# Mutating a nanobody against a helical site on an Evansella DUF2524 protein

The site on this DUF2524 family protein from Evansella posed a problem of mixed chemistry. Its helices set acidic and amide side chains, which water solvates well, beside exposed hydrophobic ones, so a binder had to cover the nonpolar surface without stranding the polar groups. All structures and binding effects were computed, not measured.

Target sequence: MTNSNYLHGAVEQIQQVITNAEEQLLESKKVEHNNAEEYTSAQVELEEANMQLDRMIHSANPDQRDQLIRLQQQLHQLQNKMILGL

Starting nanobody, numbered sequentially like the target: QVQLQESGGGLVQPGGSLTLSCAASGYINRKVTTGWFRQAPGKENEGVAAINTTSSTTTYADSVKGRFTISRDNAKDTVYLRMNSLKPEDTAIYYCASNVYNTPRGSAYRYWGQGTQVTVSS

Co-folded model of the target and the binder:
Amino acid sequence: MTNSNYLHGAVEQIQQVITNAEEQLLESKKVEHNNAEEYTSAQVELEEANMQLDRMIHSANPDQRDQLIRLQQQLHQLQNKMILGL
Amino acid sequence: QVQLQESGGGLVQPGGSLTLSCAASGYINRKVTTGWFRQAPGKENEGVAAINTTSSTTTYADSVKGRFTISRDNAKDTVYLRMNSLKPEDTAIYYCASNVYNTPRGSAYRYWGQGTQVTVSS
């Protein structure tokens, strides 16, 4: 699927997953944090988004590939931070 | 089932270097992220460094940036932590851990090694 509207919508969905995971990481650093299930759910959703992003990169044309790779690097950094609790 | 075994710990003087290894065995999913953690006596467990084993994207705690390097050898199912310019405050038991995600069931699992002692002392 290489439709421009499809790609744009998929990138927006992945960015929202990243934003939610960033919020859960920030919440986890608060002294009164007690939402372990939401944190774990965010990690699972982030990995689902990573799998989708892998497929998009595989099928991307050259112009789109660099943008998608940069987004994936951002996603992988966040996965690492969440694993470490940073 | 994943089993992790750390090695390479020991006693070293301040400013010295050590390299830790985290060897994985059992069922290996190439898409895991592996991290190093440490716990000093009387302190909470803290994350040190992590690597995405597919992309090799690395992340470090601020306290170790520039001194520690995480790397991987997928052929040996081993992740390394090279520690340079060691300080007494780096003294801890070091653990490796790998996260495995079961996305169809919406769950995540973390597997831990047994730990290896690093002591930095004059």
């Amino acid at each position: 699927m290489t439709n421009s509207n499809y790609l744009h919508g998929a990138v927006e969905q992945i960015q929202q997953v990243i934003t939610n995971a960033e919020e859960q990481l920030l919440e986890s650093k608060k002294v009164e944090h007690n939402n372990a299930e939401e944190y774990t759910s965010a990690q699972v959703e982030l990995e689902e988004a990573n799998m989708q992003l892998d497929r998009m990169i595989h099928s991307a044309n050259p112009d789109q590939r660099d943008q998608l790779i940069r987004l994936q690097q951002q996603l992988h950094q966040l996965q690492n931070k969440m694993i470490l609790g940073l | 089932q994943v089993q992790l075994q750390e090695s390479g710990g020991g006693l070293v003087q301040p400013g010295g270097s050590l390299t830790l290894s985290c060897a994985a065995s059992g069922y290996i999913n190439r898409k895991v992220t592996t991290g190093w953690f440490r716990q000093a006596p009387g302190k909470e467990n803290e994350g040190v460094a992590a690597i995405n084993t597919t992309s090799s994207t690395t992340t470090y705690a601020d306290s170790v940036k520039g001194r520690f390097t995480i790397s991987r050898d997928n052929a040996k199912d081993t992740v390394y932590l090279r520690m340079n310019s060691l300080k007494p405050e780096d003294t801890a038991i070091y653990y490796c851990a790998s996260n495995v995600y079961n996305t169809p069931r919406g769950s995540a699992y973390r597997y831990w090694g047994q730990g290896t002692q690093v002591t930095v002392s004059s």

Every mutation was in the nanobody, and each mutant was built from and compared with the incumbent, the best design so far.

## 1. T57D, T103E and R110W

T57 in CDR2 lay against target H76 and Q77, with a backbone hydrogen bond to N80. In CDR3, T103 touched target E47 and E48, and R110 hydrogen-bonded to the backbone of target I83. Predicted binding was much weaker. D57 lost Q77, W110 touched I83 without the hydrogen bond, and E103 made no steady contact, perhaps repelled by the glutamates.

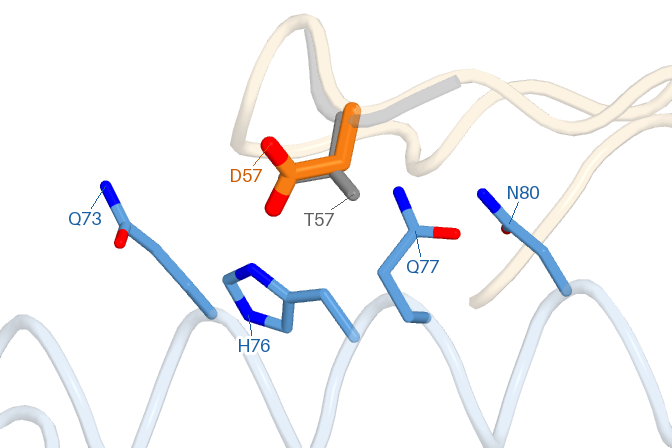
T57D near target H76, Q77 and N80, with the old side chain gray, the new one orange and target residues blue. Throughout, dashed lines are the polar contacts of just the one model drawn; only those that persist from model to model count as bonds in the text.

## 2. T57S, T59G and Y101G

Beside T57, T59 hydrogen-bonded to target Q77 and N80 and touched L84, while Y101 in CDR3 covered target Q43, V44 and E47. The mutant was predicted to bind far more weakly. It had no reliable pose, plausibly because both loops lost contact surface at once.

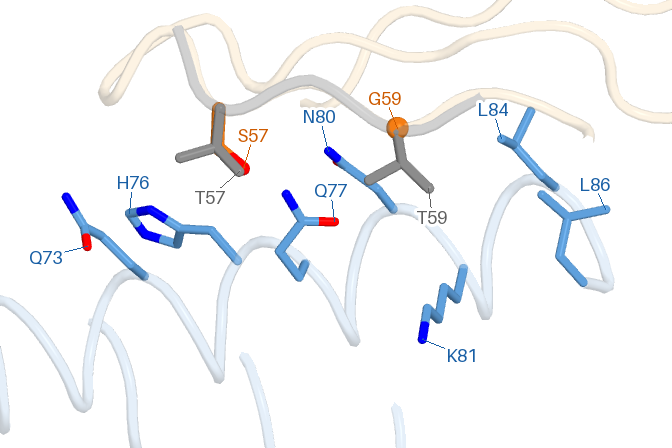
T57S and T59G laid onto the earlier pose, near target H76, Q77, N80 and L84.

## 3. G106R

G106 in CDR3 only grazed target V44. Arginine here was expected to enhance affinity, and the mutant became the incumbent. R106 rested on V44 and formed a salt bridge with target E48, suggesting that its aliphatic stem and charged tip suited this pairing of hydrophobic and acidic residues.

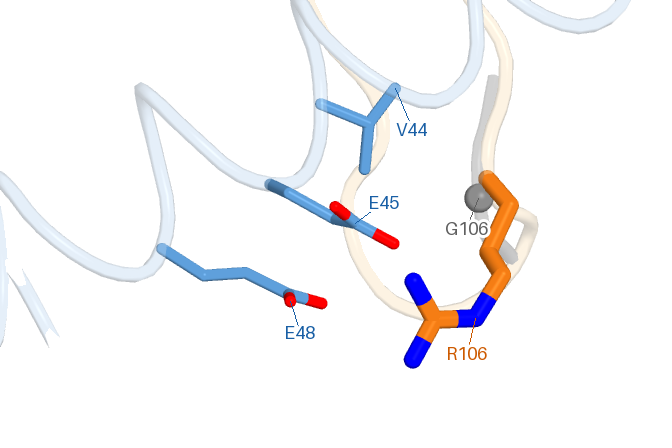
G106R with target V44, E45 and E48.

## 4. T33F, T57H and R110G

T33 in CDR1 sat against target N80 and I83, T57 against H76 and Q77, and R110 against I83. Together, the mutations were expected to reduce affinity sharply. In a different pose, F33 met target Q79 and I83, H57 lost Q77, and G110 had no steady partner. The new rings may have been too bulky for the original fit.

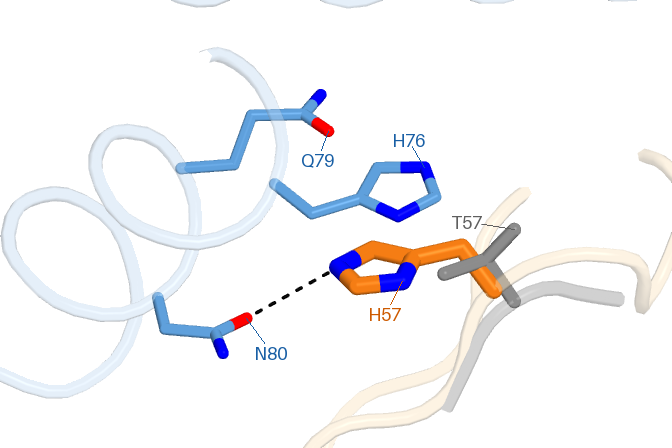
T57H with target H76, Q79 and N80, the old binder laid onto the new pose.

## 5. N102L

N102 in CDR3 had no steady contact with the target. With leucine, predicted binding was weaker. L102 also stayed clear, and nanobody N52 gained a hydrogen bond to target Q79, so the contacts did not explain the loss.

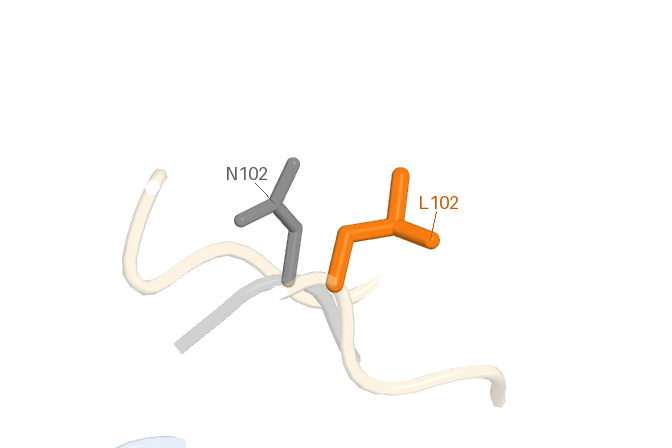
N102L, with no target residue close enough to draw.

## 6. I51F, T58Q and R110N

In CDR2, I51 brushed target N80 and T58 brushed Q77 and N80, while R110 held target I83. This mutant was predicted to bind much more weakly. F51 and Q58 remained marginal, N110 lost I83, and nanobody T103 left target E47 and E48. Asparagine was probably too short to replace arginine, although its share of the loss was not isolated.

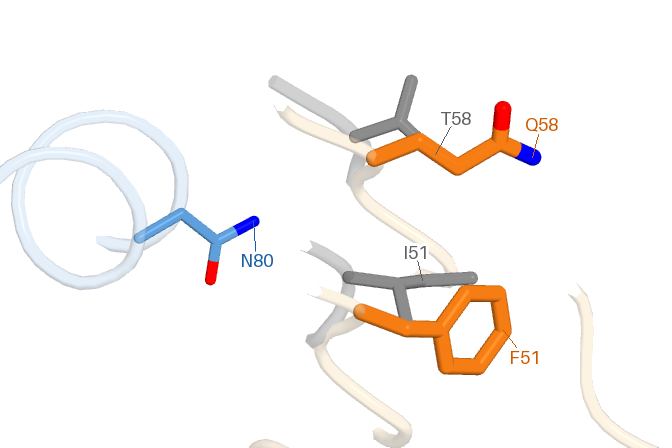
T58Q and I51F near target N80.

## 7. V32I

V32 in CDR1 made no steady target contact. Predicted binding was essentially unchanged, and the incumbent stayed. I32 likewise found no partner, so its extra methylene apparently had little to act on.

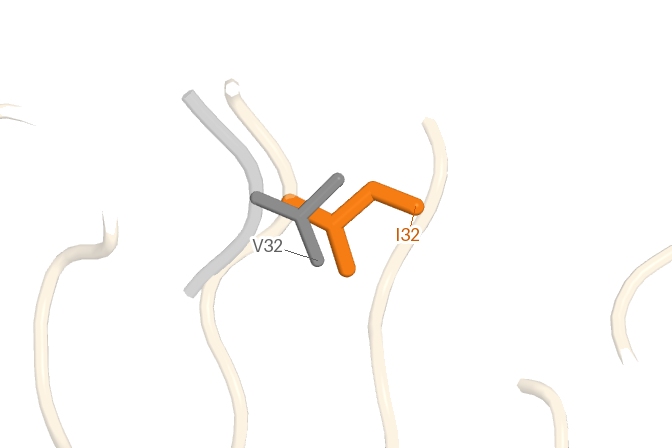
V32I, with no target residue within drawing range.

## 8. R106V

R106 lay on target V44 and paired with E48. The substitution was expected to reduce affinity. V106 touched both residues but could not form the salt bridge, and a new one between nanobody R30 and target E47 did not make up the difference. Since arginine outperformed both glycine and valine, its charge and reach probably mattered.

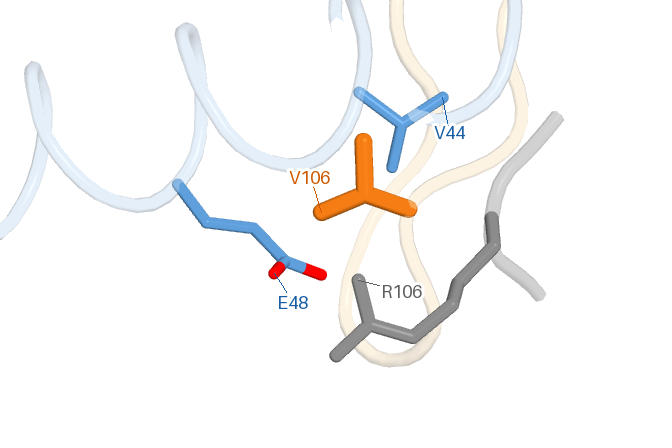
R106V with target V44 and E48, the old binder laid onto the new pose.

## 9. T34M, T57S and T103Y

T34 in CDR1 had no steady partner, T57 touched target H76 and Q77, and T103 touched target E47 and E48. The mutant was predicted to bind more weakly. M34 stayed out of contact, Y103 met target M51 instead of the glutamates, and S57 kept only the backbone bond to target N80. Threonine's methyl group may have supported the lost packing.

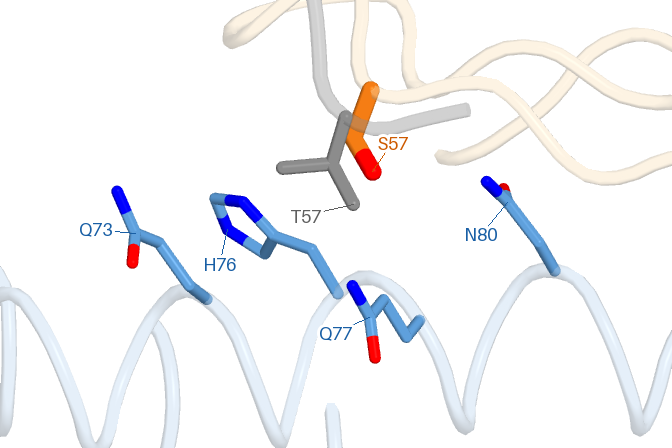
T57S near target H76, Q77 and N80.

## 10. N52D, T59R and R110L

N52 in CDR2 rested on target H76, T59 bonded to Q77 and N80, and R110 bonded to the I83 backbone. Predicted binding was far weaker. No dependable pose emerged, though a long arginine might have crowded position 59, and leucine could not supply the side-chain hydrogen bond at 110.

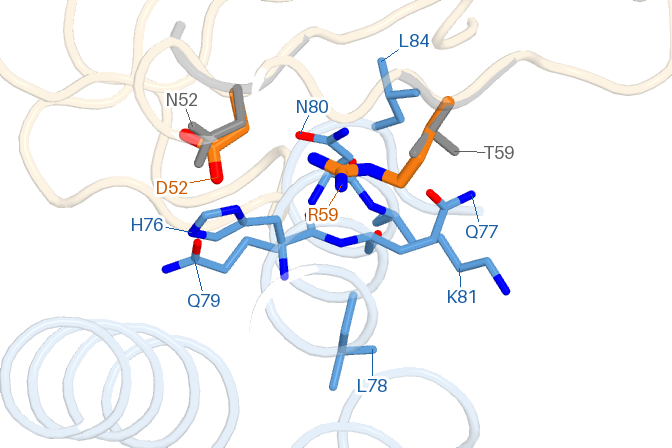
T59R and N52D laid onto the earlier pose, near target H76, Q77, N80 and L84.

## 11. A50L

A50 in CDR2 fitted against target N80 and L84. Leucine was expected to reduce affinity greatly. L50 additionally reached target I83, but the pose shifted and nanobody T33, F37 and N99 all lost that residue. The larger side chain seemed to wedge the surfaces apart.

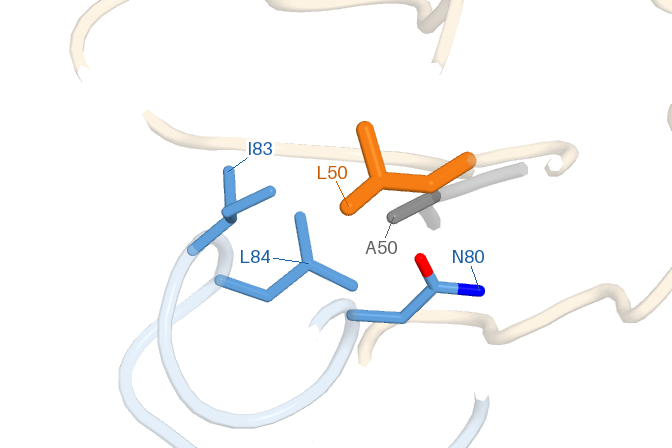
A50L with target N80, I83 and L84.

## 12. A50T

Threonine replaced the same alanine facing target N80 and L84. The mutant was predicted to bind far more weakly. It could not be placed with confidence, and together with the leucine result this suggested little room for more than a methyl group.

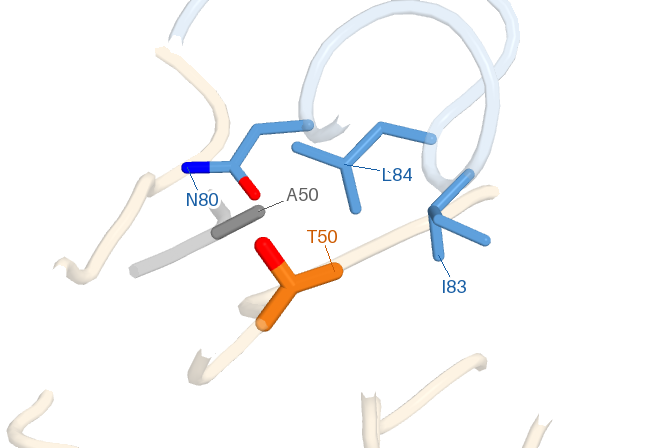
A50T near target N80, I83 and L84.

## 13. T33V, N102L and A108V

T33 touched target N80 and I83, N102 had no steady partner, and A108 in CDR3 skimmed target T40. Predicted binding was stronger, and all three mutations entered the incumbent.

V33 kept threonine's contacts with a similarly shaped, nonpolar side chain, V108 settled onto target Q43 and V44, and L102 remained out of contact. Nanobody R30 gained target M51 and a salt bridge to E47. Better hydrophobic packing by the valines was a plausible cause, since N102L alone had been unfavorable, but neither was tested singly.

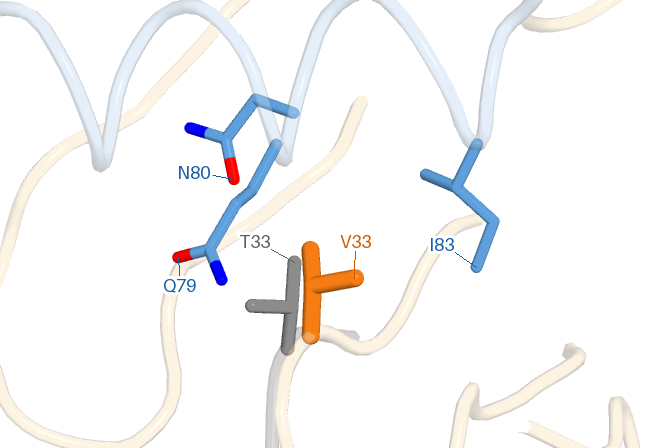
T33V with target Q79, N80 and I83.

## 14. Y101T

Y101 now spanned target E47, E48 and M51 and hydrogen-bonded to E48. The mutation was expected to reduce affinity. T101 scarcely reached E47, suggesting that the tyrosine ring both provided surface and carried its hydroxyl far enough to meet the carboxylate.

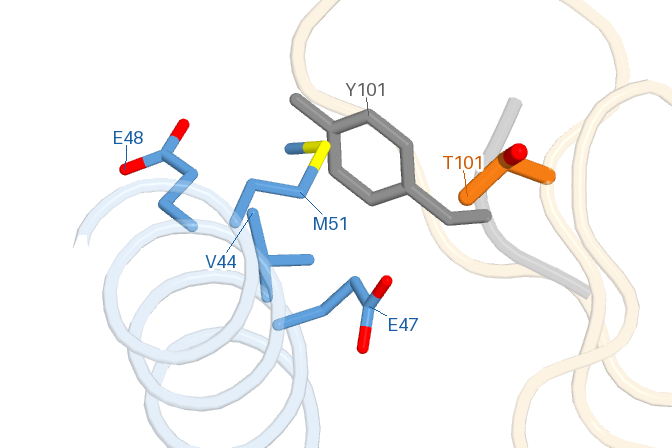
Y101T with target V44, E47, E48 and M51.

## 15. T57S, R106G and V108A

T57 lay on target H76 and Q77, R106 paired with target E48, and V108 covered target Q43 and V44. Much weaker binding was predicted. S57 hydrogen-bonded to Q77 but lost its packing, G106 and A108 only skimmed the target, and nanobody R30 lost target E47 and M51. The two CDR3 reversions probably loosened the hold on the acidic patch.

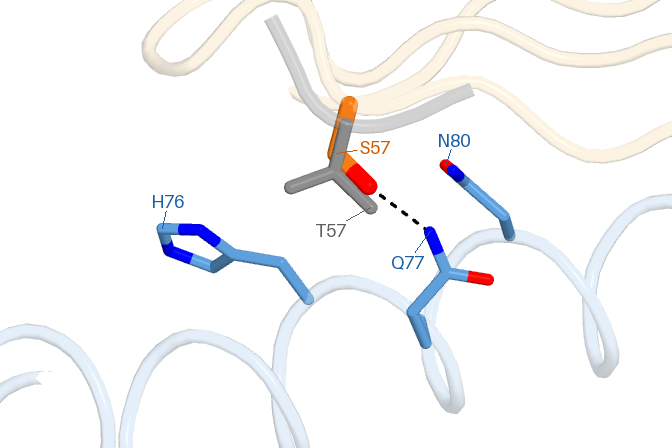
T57S with target H76, Q77 and N80.

## 16. R30K

R30 in CDR1 formed salt bridges with target E47 and D54 and touched M51. The mutant was predicted to bind about as tightly as the incumbent, which was retained. K30 kept only its hold on E47, implying that the D54 and M51 contacts added little.

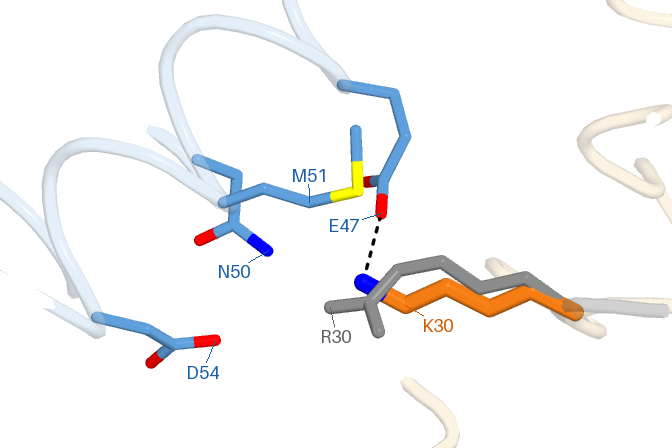
R30K with target E47, N50, M51 and D54.

## 17. T54R, A97L and R106A

T54 in CDR2 grazed target N50 and H76, A97 in CDR3 grazed target I83, and R106 paired with target E48. Predicted binding was weaker. R54 formed a salt bridge with target E47 and hydrogen bonds to H76 and Q79, and L97 pressed on I83. However, A106 lost the E48 salt bridge and nanobody R110 let go of I83, losses that may have outweighed the gains.

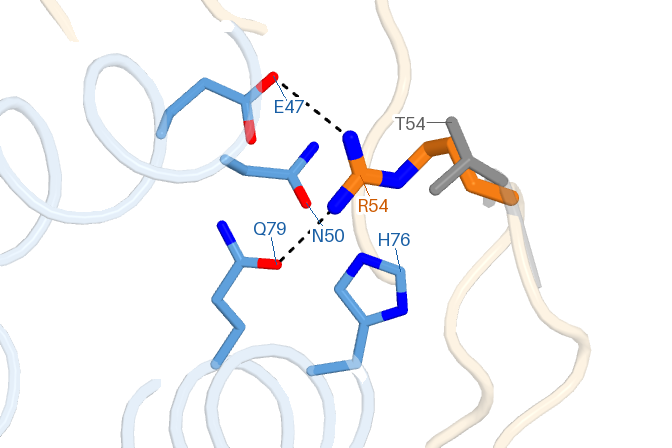
T54R with target E47, N50, H76 and Q79.

## The best design and what the target favored

Mutant 13, carrying T33V, N102L, G106R and A108V, was the best overall. It had a confidently modelled interface and was predicted to bind far more tightly than the starting nanobody.

Final sequence: QVQLQESGGGLVQPGGSLTLSCAASGYINRKVVTGWFRQAPGKENEGVAAINTTSSTTTYADSVKGRFTISRDNAKDTVYLRMNSLKPEDTAIYYCASNVYLTPRRSVYRYWGQGTQVTVSS

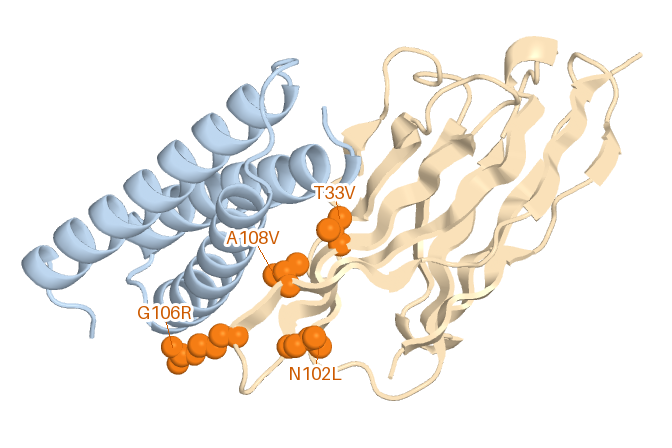
The final complex, with the target pale blue, the binder pale orange and side chains that differ from the start as orange spheres.

Around target V44, E47, E48 and M51, the predictions favored side chains combining nonpolar surface with a charged or hydrogen-bonding tip, notably nanobody R106 and Y101. Either arginine or lysine served at position 30, and valine at 108 belonged to a favorable combination.

Along target H76 to L84, they favored a close fit of compact nanobody residues: alanine at 50 and, on less direct evidence, valine at 33 and threonine at 57 and 59. Framework F37 covered target I83 and L84, and R110 bonded to the I83 backbone. Every mutant replacing T57, T59 or R110 had weaker predicted binding, though each carried other mutations too.

The predictions argued most clearly against enlarging A50, shortening Y101 or removing the charge at 106. New contacts were no gain when they came at the cost of those already holding the interface.